# Mutating a nanobody against the tail terminator

The target, the tail terminator: MATDSAPSIHRVLVAWLSPLGKVSTRRLSGDPLPHRVVRRVDGRDVPEEGSDSAVVSVHTFAASDEAAENEAELTHQRMLELVVNPLTEIPVGGGVVARIDYARVLMKPVLVEYDDDGHLVRHVGRYEIGVQYI

The starting nanobody, numbered sequentially rather than by antibody convention: EVQLVESGGGLVQPGRSLTLSCAASGFTVEDYVVGWYRQAPGKQRELVAAIFDDFTLYADSVKGRFTISRDNAKNSIYLQMNSLRPEDTALYYCAARQQSYAFASYWGQGTQVTVSS

Predicted structure:
């Protein structure tokens, strides 16, 4: 049972990636492009200690192969800021700050799927993020 | 045995340049997040610049003046310091960490940079 006060890694990464454009936790039909979607795929949280060791995928969607590659590079560069600058603090609302104790690249963004004739192109990268909520 | 050995520090006049070098042994710099830190008297140690893969990050106070680089063949990293100012005076450390740790696992002994007229 998670505590009511524990924020989620999704809120953290939505906040971190928001300077790049639309960021959310799922893509709905008609959502604008480019679009970044954050999904937790694994990890271990310790809510009583306010910590999380999350594995996440960050999906970058765009309308063409070239746009998707460029936007995925921007996504990756933004995540690399966390990799090279540990202890970055990210406000996540409600007076809570997420301190990123570490970030690790598990998979650099790669093309995973494109929809019918390339009108929706997706790159996916994976990262492990160690977070302490303070 | 892991070692990081800094060199290139010294006394310089404001506006001049220095290049710091950090030779690593016992591990491959390419596989680590490697960087330069500095500590001035009475201040906490601060990150100056870091490099991982080809991505670099700089402290705001040194952007545009300092450049970090890596030479994988020599297993070394460098800090080119241009337009030096008195506030850059500090003991400069080379440090390395794996991505999964917040703090550096390996540190050099430091090299002193003193900028004064």
């Amino acid at each position: 049972m998670a505590t009511d006060s524990a924020p989620s890694i999704h809120r953290v990464l939505v906040a971190w990636l928001s300077p790049l454009g639309k960021v959310s936790t799922r893509r709905l039909s008609g959502d604008p492009l480019p679009h970044r979607v954050v999904r937790r795929v694994d990890g271990r949280d310790v809510p009583e200690e306010g910590s999380d060791s999350a594995v996440v995928s960050v999906h970058t969607f765009a309308a063409s192969d070239e746009a998707a590659e460029n936007e995925a590079e921007l996504t990756h560069q933004r995540m690399l800021e966390l990799v090279v600058n540990p202890l970055t603090e990210i406000p996540v609302g409600g007076g809570v700050v997420a301190r990123i104790d570490y970030a690790r690249v598990l998979m650099k963004p790669v093309l995973v799927e494109y929809d019918d004739d390339g009108h929706l192109v997706r790159h996916v990268g994976r990262y492990e993020i160690g977070v302490q909520y303070i | 045995e892991v070692q990081l050995v800094e060199s290139g520090g010294g006394l310089v006049q404001p506006g001049r340049s220095l290049t710091l070098s950090c030779a690593a042994s016992g591990f491959t710099v390419e596989d680590y997040v490697v960087g330069w830190y500095r500590q001035a008297p009475g201040k906490q140690r601060e990150l100056v610049a870091a490099i991982f893969d080809d991505f670099t990050l700089y402290a705001d106070s040194v952007k545009g003046r300092f450049t970090i680089s890596r030479d994988n063949a020599k297993n070394s990293i460098y800090l080119q310091m241009n337009s030096l100012r008195p506030e850059d005076t500090a003991l400069y450390y080379c440090a390395a960490r794996q991505q999964s740790y917040a703090f550096a696992s390996y540190w050099g002994q430091g090299t002193q940079v003193t900028v004064s007229s």

Every structure and binding effect described here is predicted by computation, not measured.

## F52Y and Y101R

Q: With the starting nanobody as the template, what do F52Y and Y101R do?

A: The mutant comes out ahead in the prediction and becomes the template. In CDR2, Tyr52 keeps phenylalanine's contact with target Leu80 but loses Val83. In CDR3, Arg101 only grazes target Asp101 and Tyr102, as tyrosine did. These contacts do not explain the gain.

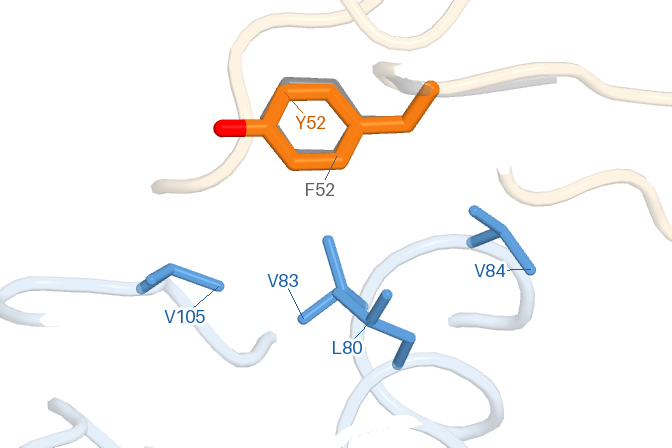
F52Y near target Leu80, Val83 and Val105, with the old side chain gray, the new one orange and target residues blue. Here and below, any dashes link polar atoms that lie close in one sampled model; the text follows the consensus of the predictions, so the two can differ.

## F55H and S100L

Q: How do F55H in CDR2 and S100L in CDR3 fare?

A: They rank far lower, with no reliable pose. Phe55 lay against target Gln77, Leu80, Glu81 and Val84, while Ser100 only brushed target Tyr102. Polar histidine may cover that helical patch poorly, though neither mutation is isolated.

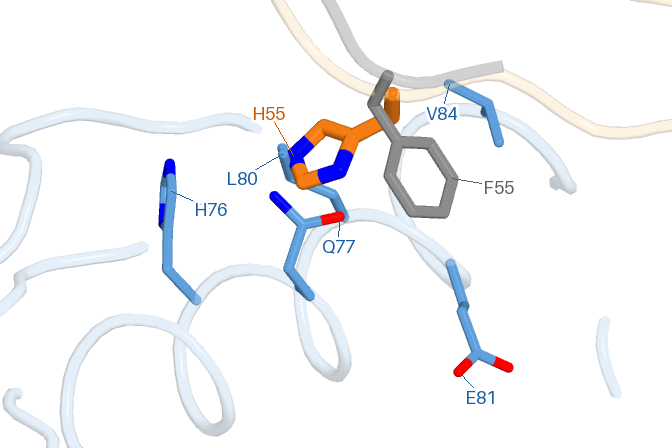
F55H overlaid on the template's pose, near target Gln77, Leu80, Glu81 and Val84.

## R97H

Q: What follows from R97H in CDR3?

A: The predicted effect is negative. His97 still touches target Pro86 but loses arginine's hydrogen bond to the target's Val83 backbone, probably for lack of reach. Binder Phe55, Leu57 and Gln99 also shed contacts, although Phe103 gains target Tyr102.

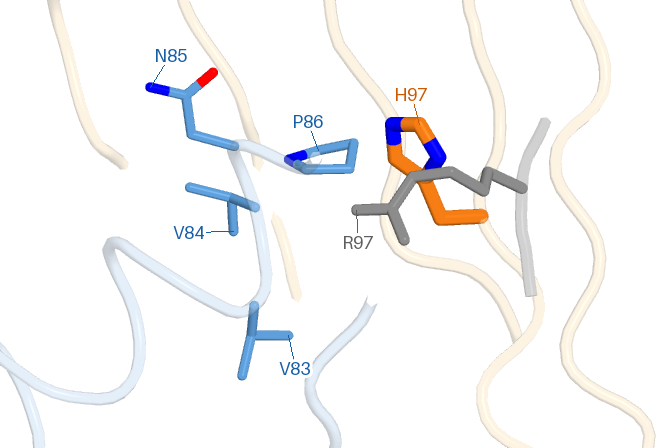
R97H beside target Val83 and Pro86.

## A102P and F103W

Q: Where do A102P and F103W in CDR3 rank?

A: About level with the template, which stays. Both positions still rest on target Leu87, though Pro102 lacks alanine's contact with target Asp101. That contact may matter little.

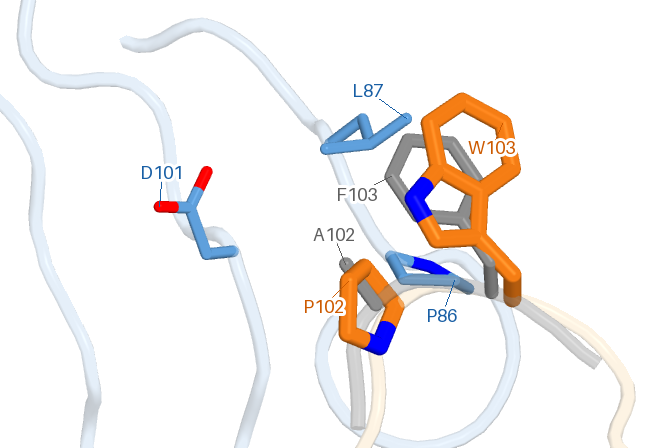
A102P and F103W with target Pro86, Leu87 and Asp101.

## Q99Y

Q: What does Q99Y do in CDR3?

A: It is predicted to be strongly deleterious, and the pose becomes uncertain. Gln99 lay against target Val83 and Arg104 and hydrogen-bonded to the Val105 backbone. A rigid aromatic ring probably cannot reproduce the slender amide's fit.

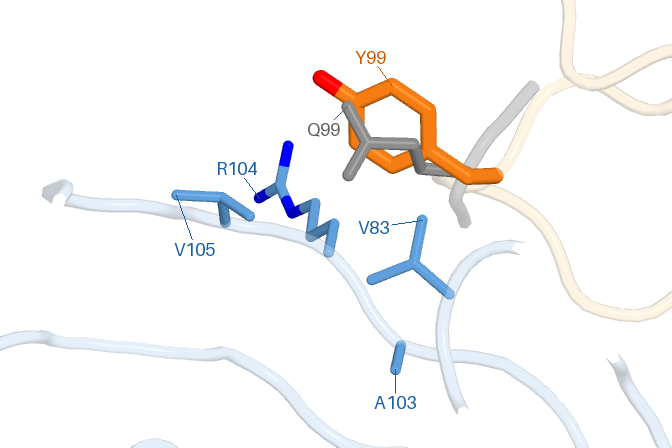
Q99Y among target Val83, Arg104 and Val105.

## L57N

Q: How does L57N in CDR2 compare?

A: It ranks higher and becomes the template. Leucine touched target Val84 and Asn85; Asn57 instead hydrogen-bonds to Asn85, suggesting that an amide better suits this polar neighbor. Binder Asp54 gains a hydrogen bond to target Gln77, which binder Phe55 releases, but also nears the like-charged target Glu73. Binder Val33 picks up target Val83.

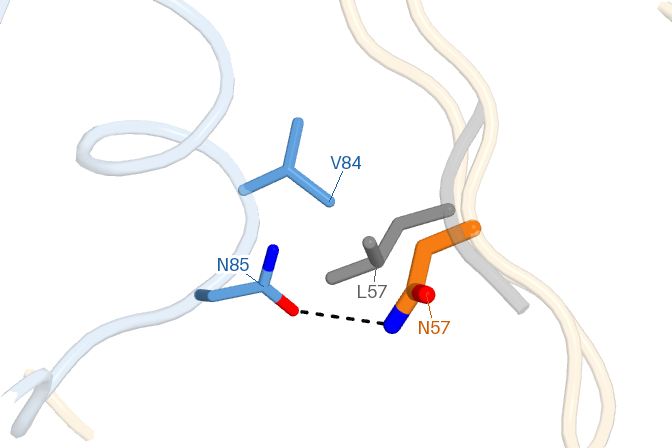
L57N beside target Val84 and Asn85.

## Y52W and R101W

Q: What happens with Y52W and R101W?

A: The mutant falls far behind in the prediction and cannot be placed confidently. In this template Tyr52 nestles against target Leu80, Val83 and Val105, while Arg101 merely skims target Tyr102. Tryptophan may overfill the site at 52, but either mutation could contribute.

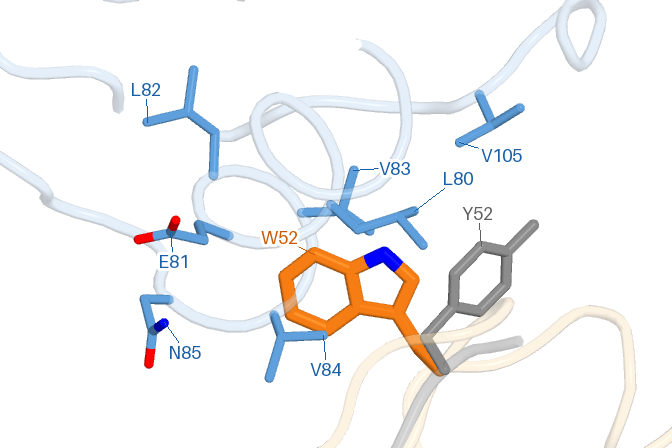
Y52W overlaid on the template's pose, near target Leu80, Val83 and Val105.

## Y52R and F103R

Q: How do the arginines of Y52R and F103R fare?

A: Their predicted effect is strongly negative, with no dependable pose. Tyr52 covered target Leu80, Val83 and Val105, and Phe103 covered target Leu87. Such nonpolar surfaces probably cannot compensate for burying a charge.

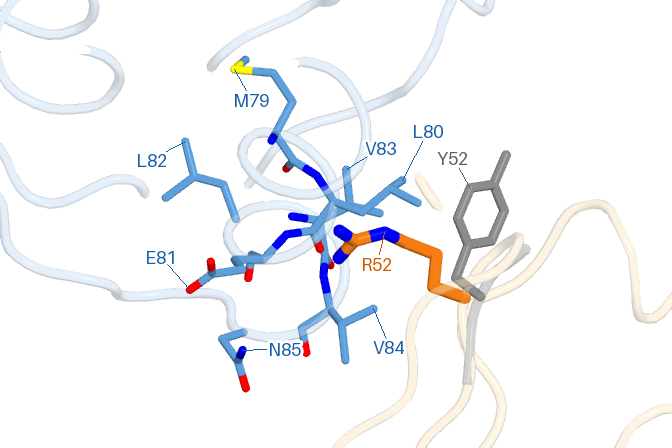
Y52R overlaid on the template's pose, near target Leu80 and Val83.

## N57H and R97I

Q: What comes of N57H with R97I?

A: The pair ranks far lower, and the pose shifts. His57 trades the hydrogen bond to target Asn85 for contact with Glu81 and Val84. Ile97 keeps target Pro86, but its hydrocarbon side chain cannot make arginine's bonds to the Val83 and Val84 backbone. A new bond from binder Tyr37 to the target's Val84 backbone apparently does not compensate.

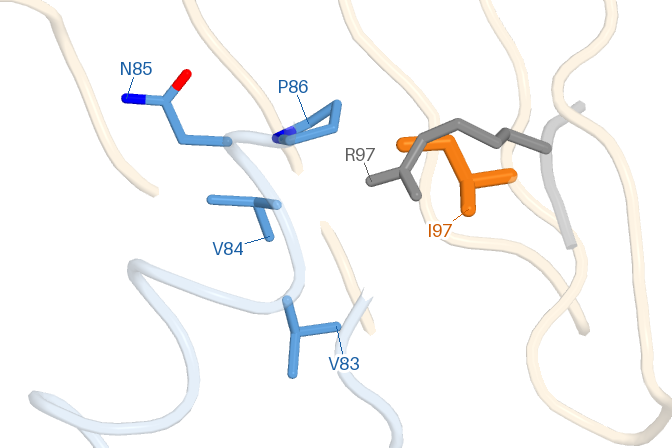
R97I beside target Val83, Val84 and Pro86.

## R97K and Q99L

Q: How do R97K and Q99L compare?

A: They come out far behind in the prediction. Lys97 bonds to the target backbone at Val83 and Ala103, giving up Val84 and Pro86. Leu99 touches target Val105 and bonds to it backbone to backbone, but loses Val83 and Arg104. The binder shifts and Tyr52 leaves target Leu80 and Val83, which may add to the cost.

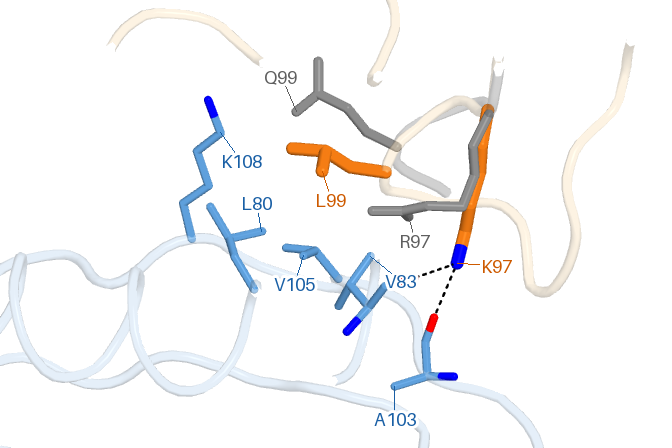
R97K and Q99L near target Val83, Ala103 and Val105, with the template overlaid on the new pose.

## Q99L and R101L

Q: What if Q99L is paired with R101L?

A: This mutant ranks far lower. Leu99 meets target Leu80 and Val105, with a backbone bond to the latter, while Leu101 grazes target Ala103 and Arg104 instead of Tyr102. The binder moves, and its Asp53 loses a salt bridge to target Lys108. Both Leu99 mutants shift, suggesting that glutamine helps set the pose.

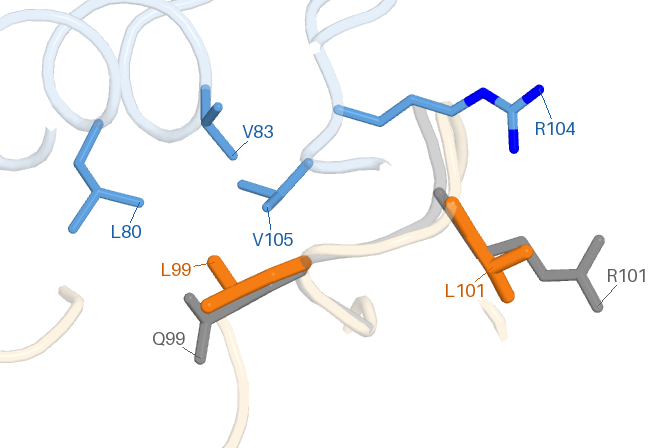
Q99L and R101L near target Leu80, Arg104 and Val105, with the template overlaid on the new pose.

## D53R and S100R

Q: What is the effect of D53R in CDR2 with S100R?

A: It is strongly negative in the prediction, and no trustworthy pose emerges. Asp53 touched target Leu80 and paired with Lys108; Ser100 rested on target Tyr102. Arginine at 53 plausibly turns attraction into repulsion, though added bulk and charge at 100 may also count.

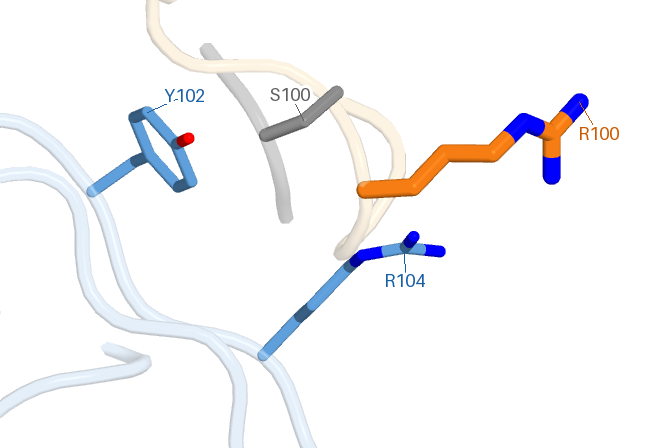
S100R beside target Tyr102 and Arg104.

## F55L and F103M

Q: Where do F55L and F103M rank?

A: Far lower than the template. Leu55 retains target Leu80, Glu81 and Val84, but Met103 loses target Leu87 and finds no stable partner. Flat rings may cover these surfaces better than aliphatic chains, though each mutation's share is unknown.

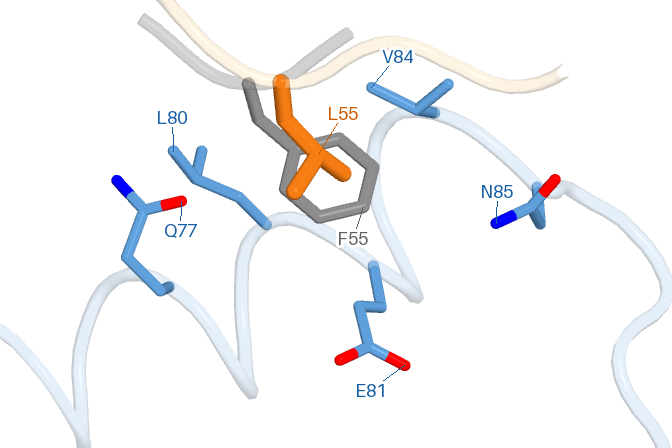
F55L against target Leu80, Glu81 and Val84.

## F55R and R97Y

Q: What do F55R and R97Y do together?

A: They are predicted to be highly deleterious, leaving the pose unresolved. Arg55 brings charge to where phenylalanine covered target Leu80 and Val84, and Tyr97 probably cannot copy arginine's bonds to the target backbone.

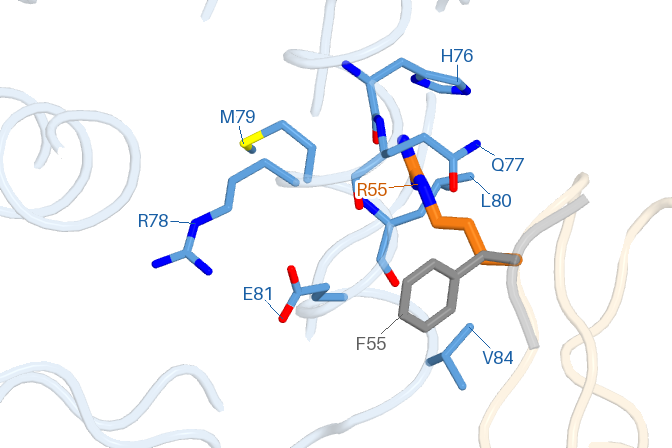
F55R overlaid on the template's pose, near target Leu80, Glu81 and Val84.

## D54S and R97N

Q: How does D54S in CDR2 fare with R97N?

A: The mutant lands far behind in the prediction, without a credible pose. Serine removes the like charge near target Glu73, but also the carboxylate that bonded to Gln77. Asn97 is probably too short to reach the target backbone at Val83 and Val84.

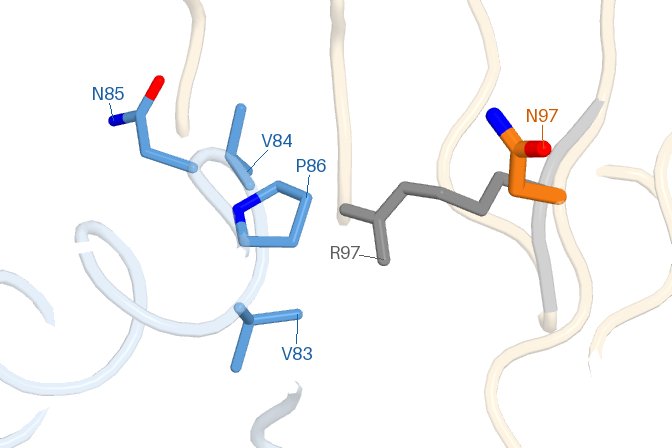
R97N overlaid on the template's pose, near target Val83, Val84 and Pro86.

## F103W

Q: What does F103W do alone?

A: It ranks lower. Tryptophan only brushes target Leu87, where phenylalanine sat closely, and binder Val33 and Asp54 lose target Val83 and Gln77, respectively. The mutation was predicted to be neutral alongside A102P on an earlier template, so the larger ring's fit may depend on its surroundings.

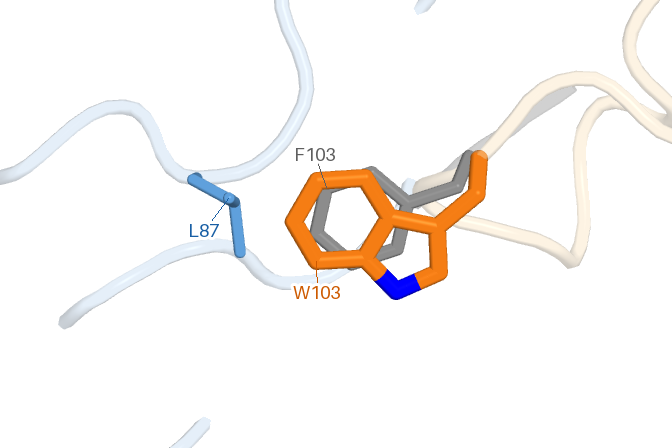
F103W beside target Leu87.

## V34M and T56I

Q: What follows from V34M in CDR1 and T56I in CDR2?

A: The pair is predicted to be beneficial and joins the template. Neither position touches the target consistently before or after, and binder Val33 loses target Val83, so the contacts leave the gain unexplained.

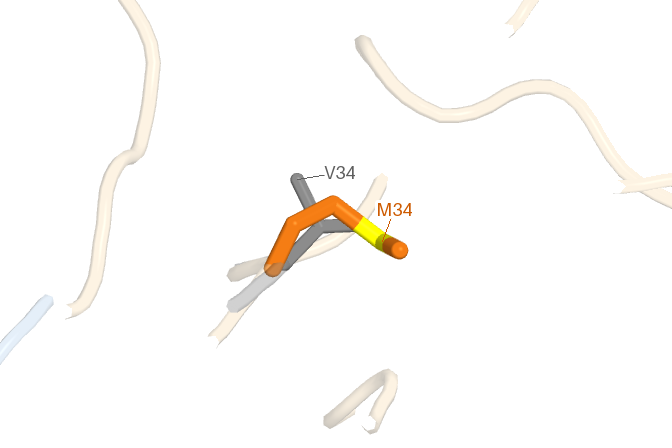
V34M, with no target residue close enough to draw.

## Y32W and F103W

Q: How does Y32W in CDR1 combine with F103W?

A: The predicted effect is strongly negative. Neither Tyr32 nor Trp32 has a lasting target contact, and Trp103 rests on target Leu87 as phenylalanine did. The contacts offer no explanation.

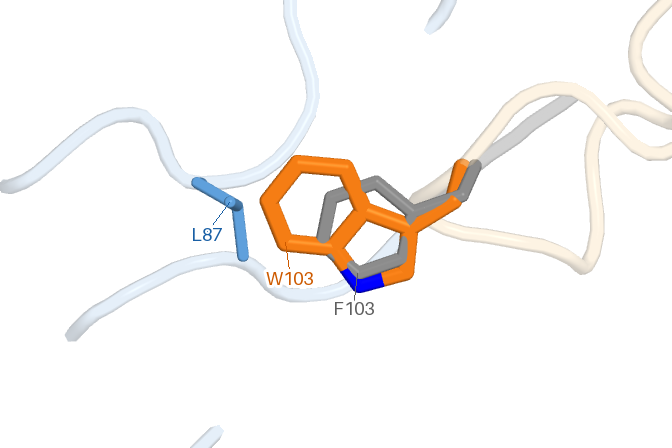
F103W next to target Leu87.

## What the target wants from a binder

The best design carries F52Y, Y101R, L57N, V34M and T56I. It ranks far higher than the starting nanobody, and its interface is predicted with confidence.

Its sequence: EVQLVESGGGLVQPGRSLTLSCAASGFTVEDYVMGWYRQAPGKQRELVAAIYDDFINYADSVKGRFTISRDNAKNSIYLQMNSLRPEDTALYYCAARQQSRAFASYWGQGTQVTVSS

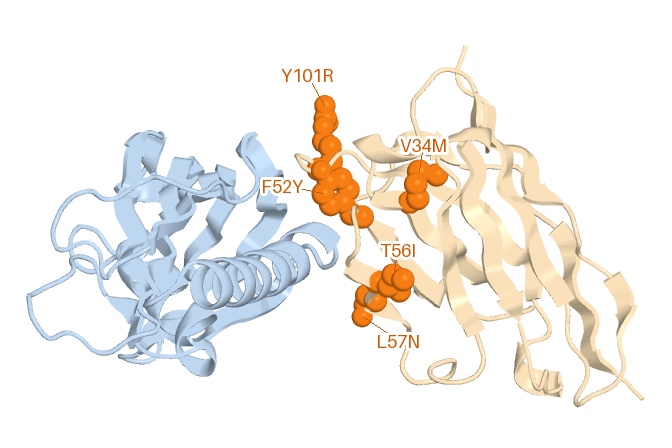
The final complex, with the target pale blue, the binder pale orange and the mutated side chains as orange spheres.

The predictions favor aromatic cover for the target's helical Leu80, Val83 and Val84, supplied by binder Tyr52 and Phe55, with binder Phe103 on target Leu87. Around these, they favor well-matched polar groups: an acid at 53 for target Lys108, asparagine at 57 for target Asn85, arginine at 97 for the target backbone at Val83 and Val84, and glutamine at 99 for the backbone at Val105. Binder Met34 and Ile56 are favored as a pair, for reasons the contacts do not show.

The predictions argue against replacing binder Arg97 or Gln99 and generally against enlarging Phe103, each supported by a single mutation. Paired mutations, which are harder to interpret, also suggest avoiding tryptophan at 52, charge reversal at 53, and arginine at the aromatic positions 52, 55 and 103.